# Designing a nanobody against a cupin domain protein

The target is a cupin domain-containing protein from unclassified Acidobacteriota.

Target sequence: MPGVKDASHLYEVERRAYHAERPGFRITELQISPAQTVPWHCHSNIQDTFYIIEGQLRLFLREPKEEVLLGPGDTYSVAPKRPHLVTNACNRSTTFLVLQGIGEYDYVPLVPEAH

Starting nanobody, numbered sequentially rather than by an antibody scheme: QVQLVESGGGLVQAGGSLRLSCAASGRTSSVSSMGWFRQAQGKEREFVATIQLSYDIPYYTNSVKGRFTISRDDATNTVYLQMNSLKPEDTAIYYCAASTKPRYVVSFEPSGYAYWGQGTQVTVSS

Modelled complex:
Amino acid sequence: MPGVKDASHLYEVERRAYHAERPGFRITELQISPAQTVPWHCHSNIQDTFYIIEGQLRLFLREPKEEVLLGPGDTYSVAPKRPHLVTNACNRSTTFLVLQGIGEYDYVPLVPEAH
Amino acid sequence: QVQLVESGGGLVQAGGSLRLSCAASGRTSSVSSMGWFRQAQGKEREFVATIQLSYDIPYYTNSVKGRFTISRDDATNTVYLQMNSLKPEDTAIYYCAASTKPRYVVSFEPSGYAYWGQGTQVTVSS
């Protein structure tokens, strides 16, 4: 599937804030409820680096298939082109940063599969 | 730096049980999870079960859930796989594996495991 430059309409979150946005680099803050996810996707060019502010974040990854559980202060980086699904791992809102770069941002939606 | 020794394989009739053991020695402090993979003749090595050692969280492939139980004995650095209600499709060489990935990462593929045992044969007759 072709990537899109603005994915803000492709999934729902409780709150979104942009802390930095420059060519090749952005920092986004997301807050998701226990029921909300960032669906299966990848990025063609950029690395995602997650930083957890509050709550717990669970990443499901493919190629290879892995699971990552992160709490406040933890970080994890997902390489370009690596499929991932972002979920809330606790029973309250989870707040985290996504540091994205260096490179041209896109969002490539992927077909859901069992994790 | 880490050595893994499996035991407990053998021949059993369908519906029977076996318990596999995997003893770890060497620099085991770097090991974040230990688990089991299996390889049937003519097939790729596949994930069976793993246990995350910091919190004793077990993970299983779907075909063994409810039949297999992974557990560990921290005092002896040994992980066990209790295999109940065995089926002919469970026939394989079972390999113990140890991962050195960060403790919050659990891998379900062979590439996520740095150390491997030599394998133990499990044969389930119909």
């Amino acid at each position: 599937m072709p990537g899109v430059k603005d994915a803000s309409h492709l999934y729902e979150v409780e709150r979104r804030a942009y802390h930095a946005e420059r060519p090749g680099f952005r920092i986004t803050e997301l807050q998701i409820s226990p029921a909300q996810t960032v669906p299966w996707h990848c990025h063609s060019n950029i690395q995602d680096t997650f930083y957890i502010i509050e709550g717990q974040l669970r990443l499901f990854l493919r190629e290879p298939k892995e699971e990552v559980l992160l709490g406040p202060g933890d970080t994890y980086s997902v390489a370009p082109k690596r499929p991932h699904l972002v979920t809330n791992a606790c029973n309250r809102s989870t707040t985290f940063l996504v540091l994205q770069g260096i490179g041209e941002y896109d969002y490539v939606p992927l077909v859901p599969e069992a994790h | 730096q880490v050595q893994l020794v499996e035991s407990g394989g053998g021949l059993v009739q369908a519906g029977g049980s076996l318990r596999l053991s995997c003893a770890a020695s060497g620099r085991t402090s770097s090991v974040s999870s230990m688990g089991w993979f299996r390889q049937a003749q003519g097939k790729e090595r596949e994930f069976v079960a793993t246990i995350q050692l910091s919190y004793d969280i077990p993970y299983y492939t779907n075909s063994v859930k409810g039949r297999f139980t992974i557990s560990r004995d921290d005092a002896t650095n040994t992980v066990y796989l209790q295999m109940n209600s065995l089926k002919p499709e469970d026939t394989a060489i079972y390999y113990c594996a140890a991962s050195t990935k960060p403790r919050y990462v659990v891998s379900f593929e062979p590439s996520g495991y740095a150390y491997w045992g030599q394998g133990t044969q499990v044969t389930v007759s119909s």

All structures and binding outcomes described here were computed, not measured.

## CDR3 along the target strand

With Y104M/V105K, the first design was predicted to grip the target far worse than the starting nanobody, which served as the reference, the best design so far. Both swaps lay in the binder's CDR3. Y104 had formed a backbone-to-backbone hydrogen bond with target L69 and rested against L70, while V105 had nestled among target E66, V68 and Y76. Methionine removed an aromatic ring, and lysine put a long, charged chain into a partly hydrophobic spot. Either could have been costly, but the model found no reliable placement for the variant, so its new contacts were unknown.

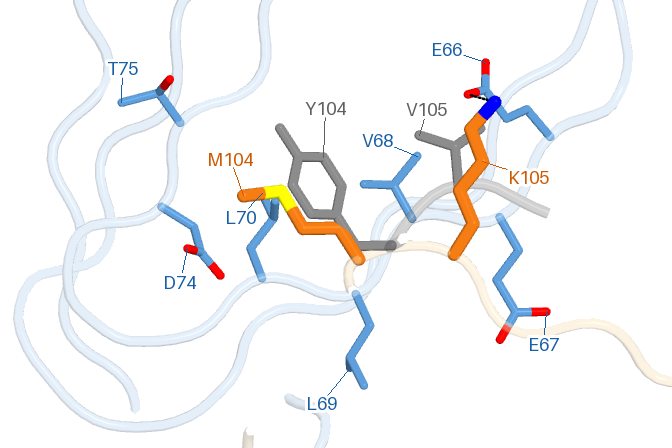
Y104M/V105K beside target E66 to L70, D74 and T75, with old side chains in gray, new ones in orange and target residues in blue. Throughout, dashed lines are the polar contacts of just the one model drawn; the text follows the consensus of the predictions, so the two can differ.

When Y59M/Y104D/S111A was introduced into the reference, predicted binding declined steeply. Binder Y59, in CDR2, had leaned on target E67, whereas S111, in CDR3, had only grazed P64. Aspartate at 104 would offer little to the hydrophobic L70 and would bring negative charge near target D74. That was a plausible liability, although the binding mode was uncertain and the loss could not be divided among the swaps.

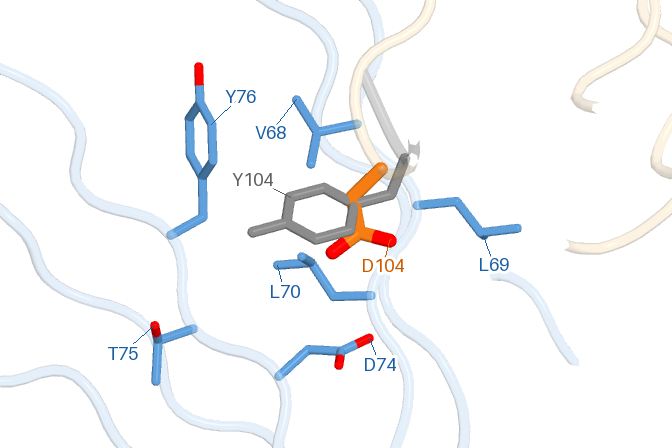
Y104D beside target V68, L69, L70, D74, T75 and Y76.

For Y59T/Y104F, predicted binding went sharply down. Threonine was much shorter than the tyrosine that had reached target E67, while phenylalanine kept the ring beside L70 and lacked only the hydroxyl. No trustworthy complex emerged. Retaining a ring at 104 was therefore insufficient in this combination, but the swap at 59 could equally have been responsible.

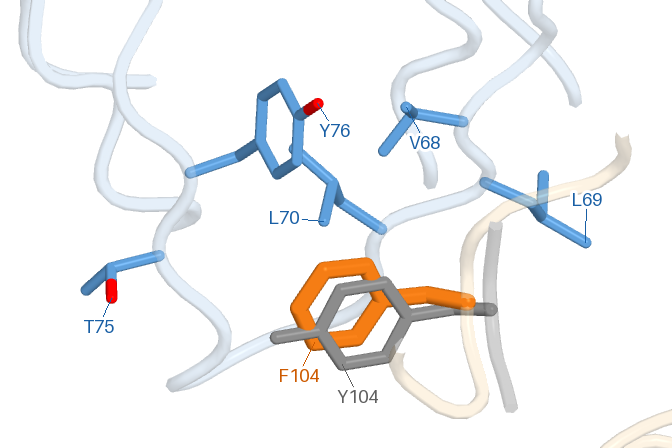
Y104F beside target V68, L69, L70, T75 and Y76.

Carrying K101Y/Y104F/V105H, the binder was expected to be far weaker than the reference. K101, in CDR3, had lain against target E66 and formed a salt bridge with it, an attraction between opposite charges that tyrosine could not reproduce. Histidine also put a larger, more polar group where V105 had fitted against V68 and Y76. The model could not settle on a pose, and these combined changes gave no separate verdict on Y104F.

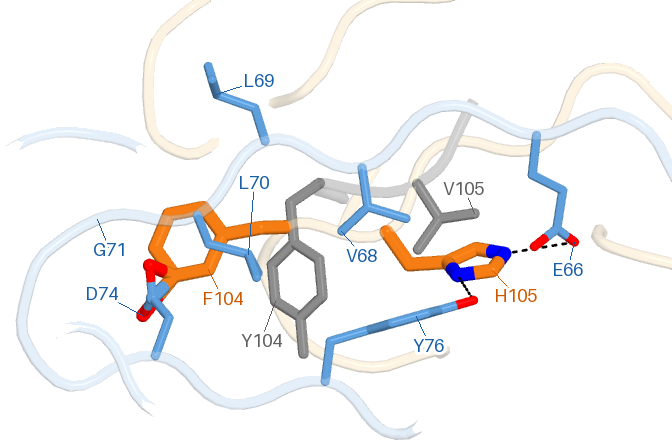
Y104F/V105H beside target E66, V68, L69, L70, D74 and Y76.

## Around target P64 to E67

The prediction for S107T/F108Y was a large loss of binding. In the reference, binder S107 sat against target E66. Its CDR3 neighbor F108 hydrogen-bonded to K65 through the backbone and lay across K65, E66 and E67. The swaps were chemically modest, adding a methyl group and a hydroxyl respectively, yet the variant could not be placed with confidence. The original contacts offered no clear explanation for so large a change.

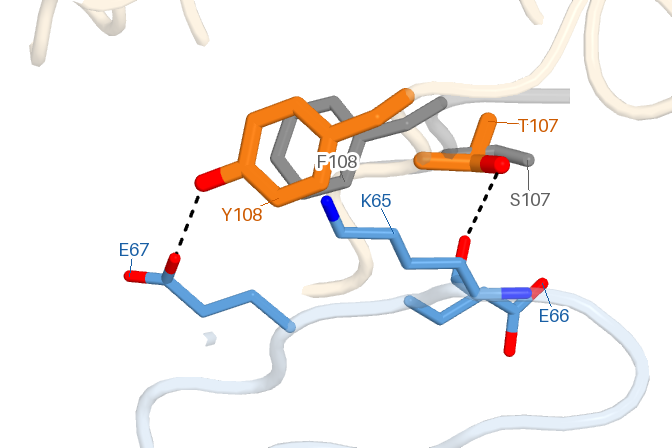
S107T/F108Y beside target K65, E66 and E67.

Given S107R/S111N, the model expected diminished binding. Arginine might in principle have paired with target E66, and asparagine replaced a serine that had only brushed P64. No dependable pose showed such a pairing, however. One possible reading was that a nearby opposite charge is of little use unless the new side chain has the room and direction to reach it.

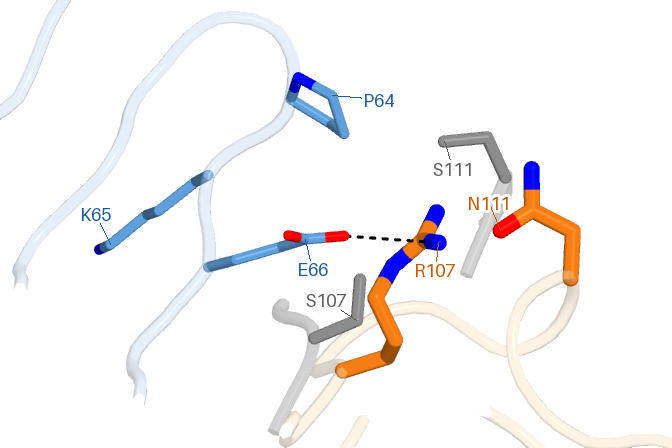
S107R/S111N beside target P64, K65 and E66.

With Y59E/S107G, the binder was modelled as holding the target far less well. Glutamate at 59 would place a negative charge beside target E67, where tyrosine had supplied a neutral surface. Glycine removed the side chain that had touched E66 and allowed the backbone more freedom. Repulsion and a looser loop were both reasonable suspects, though the pose was too uncertain to confirm either.

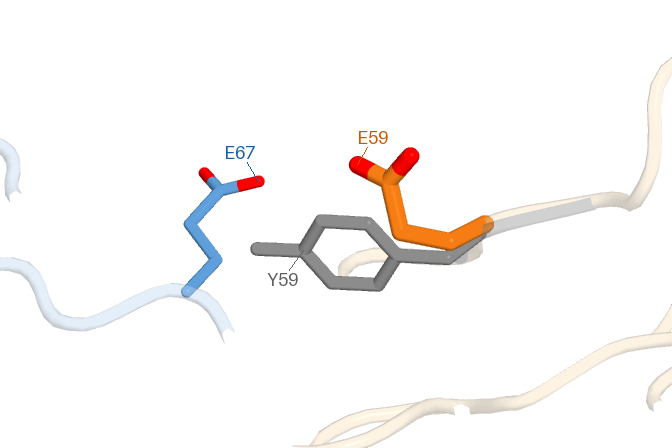
Y59E beside target E67, with the variant laid onto the reference's pose.

When K101Y/S111Y was introduced, computed binding fell far below that of the reference. Once again the binder gave up the lysine that paired with target E66, this time while adding a bulky ring at the rim near P64. No reliable complex was obtained. Both designs containing K101Y had fared poorly, which was consistent with a useful salt bridge, although neither tested that swap alone.

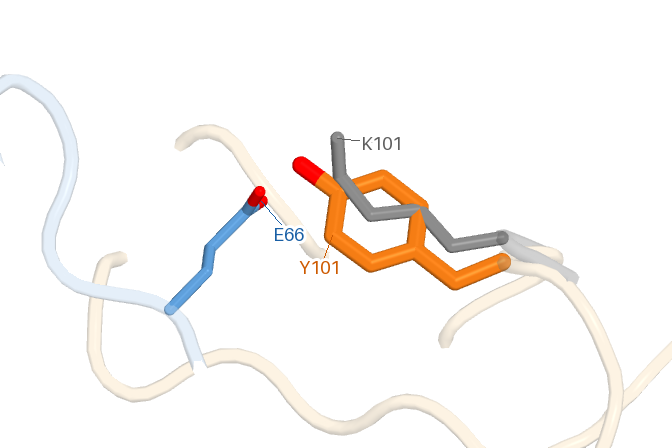
K101Y beside target E66, with the variant laid onto the reference's pose.

For Y104I/V106S, predicted binding dropped heavily. Binder residues 104 and 106 had made backbone hydrogen bonds to target L69 and E67, respectively, like one strand pairing with another. Side-chain swaps leave those backbone groups in place but can change how readily they line up. Serine favors an extended strand less than valine does, and isoleucine lacks tyrosine's flat ring and hydroxyl. With the pose unresolved, disturbed pairing remained only an inference.

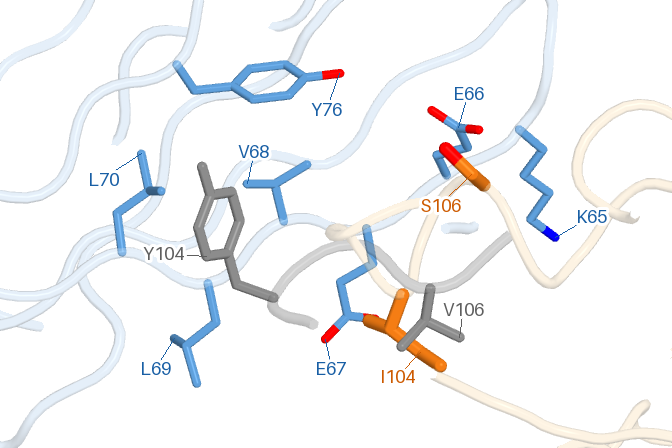
Y104I/V106S beside target K65 to L70 and Y76, with the variant laid onto the reference's pose.

## The polar groups flanking target L69 and L70

Carrying Y55R/F108Y, the design was predicted to bind more strongly than the reference. Binder Y55, in CDR2, had made no consistent contact with the target. R55 reached across to hydrogen-bond with the backbone of L69 and form a salt bridge with D74. Y108 preserved phenylalanine's backbone bond to K65 and its packing along K65 to E67, and it added a hydrogen bond to E67.

Both swaps thus supplied hydrogen-bond donors to a surface rich in acceptors, and either may have contributed. F108Y had fared badly alongside S107T, so its effect could not be read apart from its partner swap. Y55R/F108Y was carried forward, and this design became the reference.

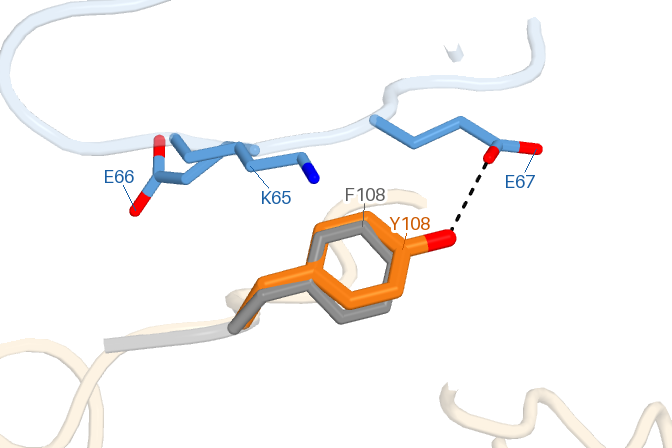
F108Y beside target K65, E66 and E67.

The prediction for P102S/Y104H was a large gain in binding. In the new reference, Y104 had bonded backbone to backbone with target L69, rested on L70 and hydrogen-bonded to the backbone of T75. H104 kept the strand pairing and the L70 contact, exchanged the T75 bond for a further hydrogen bond to the L69 backbone, and settled against D74. Elsewhere, binder V105 lost its packing on V68.

Histidine's compact, polar ring appeared well suited to a site combining a leucine side chain with exposed backbone. Neither proline nor serine at 102 touched the target consistently, but removing proline could have let CDR3 adjust its shape, so histidine could not take sole credit. Both swaps were kept in the reference.

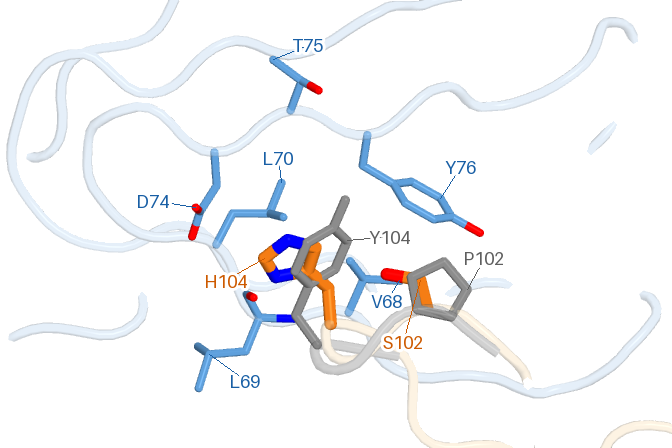
P102S/Y104H beside target V68, L69, L70, D74, T75 and Y76.

Given Y59S/H104L, the model expected greatly diminished binding. Here the new contacts could be examined. L104 retained the backbone pairing with target L69 and still lay against L70 and D74, but its hydrocarbon side chain could not make histidine's additional bond to L69. The short S59 no longer kept contact with E67. The result suggested that packing at 104 did not make up for the missing hydrogen bond, the missing contact at 59, or both.

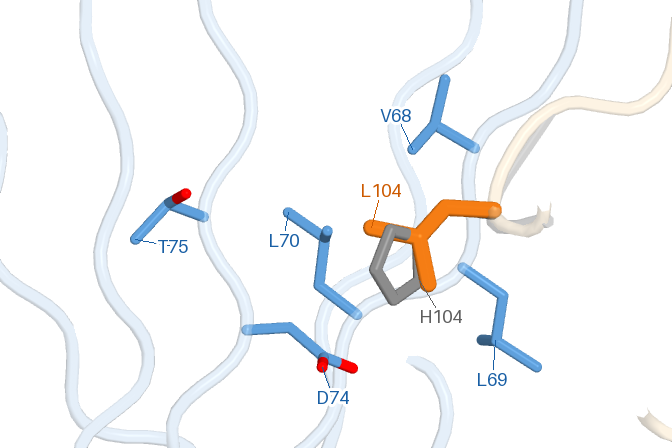
H104L beside target V68, L69, L70, D74 and T75.

With K101R/H104V/S107E, the binder was predicted to grip far worse than the reference. Arginine conserved the positive charge that K101 had presented to target E66, though in a different shape. Valine removed the polar ring beside L69, and glutamate at 107 put a negative charge next to E66. These last two changes looked chemically unfavorable, but without a credible pose arginine could be neither blamed nor cleared.

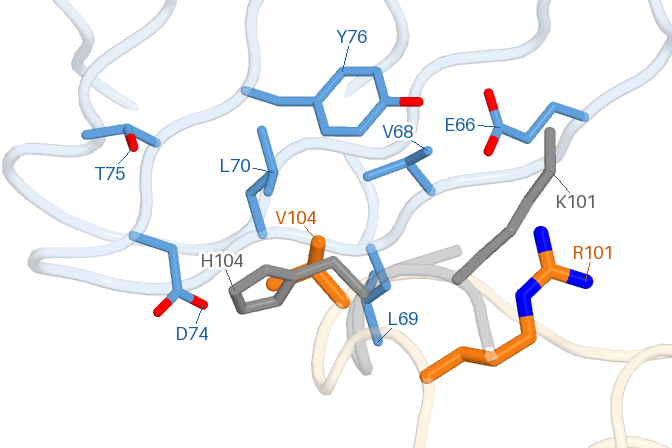
K101R/H104V beside target E66, V68, L69, L70, D74, T75 and Y76.

## The side chains facing target E67

When Y59R/Y108H was introduced into the reference, predicted binding declined sharply. Both tyrosines had touched target E67, and Y108 had also hydrogen-bonded to it while covering K65 and E66. Arginine offered a complementary charge, whereas histidine offered a smaller ring with a shorter reach. The model did not place this variant reliably, leaving open which swap was at fault.

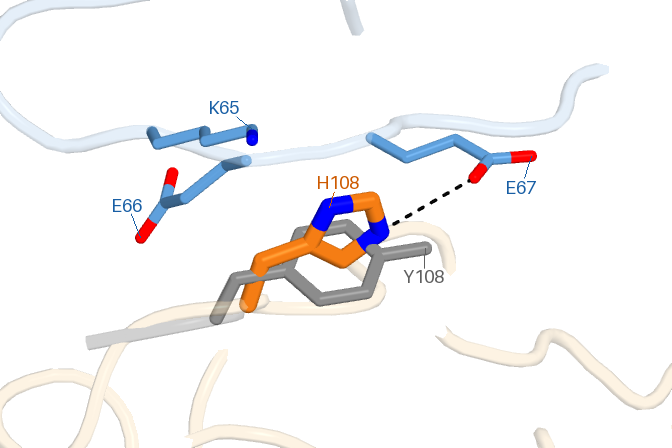
Y108H beside target K65, E66 and E67.

For Q52L/Y59R/V106I, predicted binding went up. R59 replaced tyrosine's packing on target E67 with a salt bridge, despite coming close to the like charge of target R58. I106 kept the backbone bond to E67 and used its larger side chain to pack against that residue too. In CDR2, L52 just grazed L69, where glutamine had made no lasting contact. Meanwhile, binder S107 ceased to pack on E66, and Y108 on E67.

The salt bridge and new packing plausibly outweighed those losses, though no swap was isolated. Because Y59R appeared in both this design and the preceding one, the earlier loss more likely arose from Y108H or from that particular pairing. All three swaps were retained.

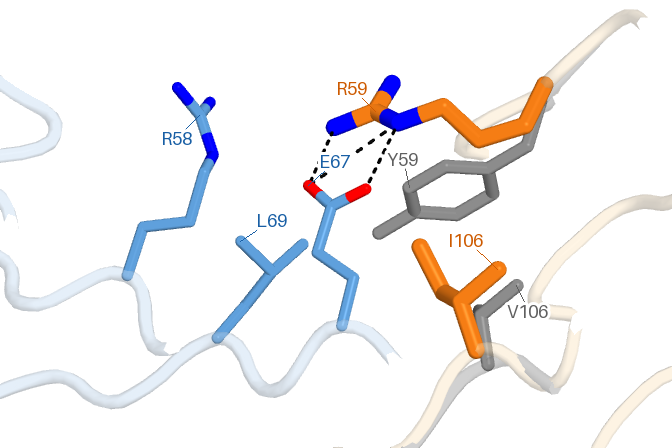
Y59R/V106I beside target R58, E67 and L69.

## The assembled interface

The best design overall carried Q52L/Y55R/Y59R/P102S/Y104H/V106I/F108Y. It was predicted to bind far better than the starting nanobody, with a confidently modelled interface. In this complex, binder R55 kept its bond to the backbone of target L69 but no longer showed the D74 salt bridge, and S107 hydrogen-bonded to E66.

Final sequence: QVQLVESGGGLVQAGGSLRLSCAASGRTSSVSSMGWFRQAQGKEREFVATILLSRDIPRYTNSVKGRFTISRDDATNTVYLQMNSLKPEDTAIYYCAASTKSRHVISYEPSGYAYWGQGTQVTVSS

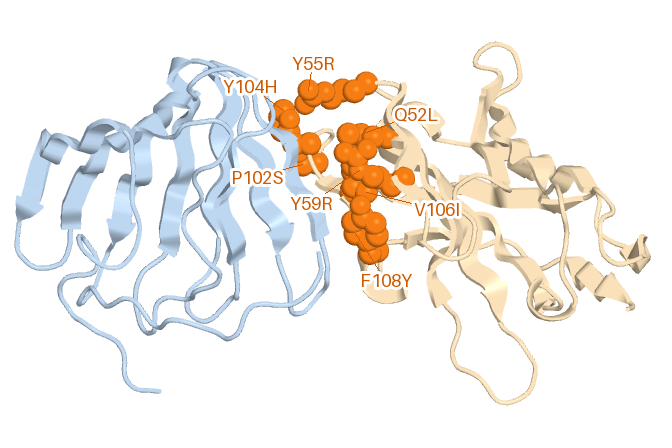
The whole final complex, with the target in pale blue, the binder in pale orange and side chains that differ from the start as orange spheres.

## What the target asks of a binder

The predictions favored a CDR3 running along the target's K65 to L70 segment, with binder positions 104, 106 and 108 making backbone bonds to L69, E67 and K65. On that frame, they favored histidine at 104 to combine packing with hydrogen bonding, valine at 105 against E66 and Y76, and a branched hydrophobic residue at 106. Serine at 107 and tyrosine at 108 supplied hydroxyls near E66 and E67, while E109 held the loop at target P64 and K65.

Around this strand pairing, the favored side chains were positive and long enough to reach their partners: K101 for target E66, R59 for E67 and R55 for the L69 backbone. L52 and S102 accompanied predicted gains but made little or no direct contact.

The predictions argued against acidic residues at 59, 104 or 107, short side chains at 59, purely hydrophobic residues at 104, large polar residues at 105, histidine at 108 and loss of the charge at 101. Every design changed several positions, and most of the poorer ones had uncertain poses, so these preferences were best supported in the combinations tried.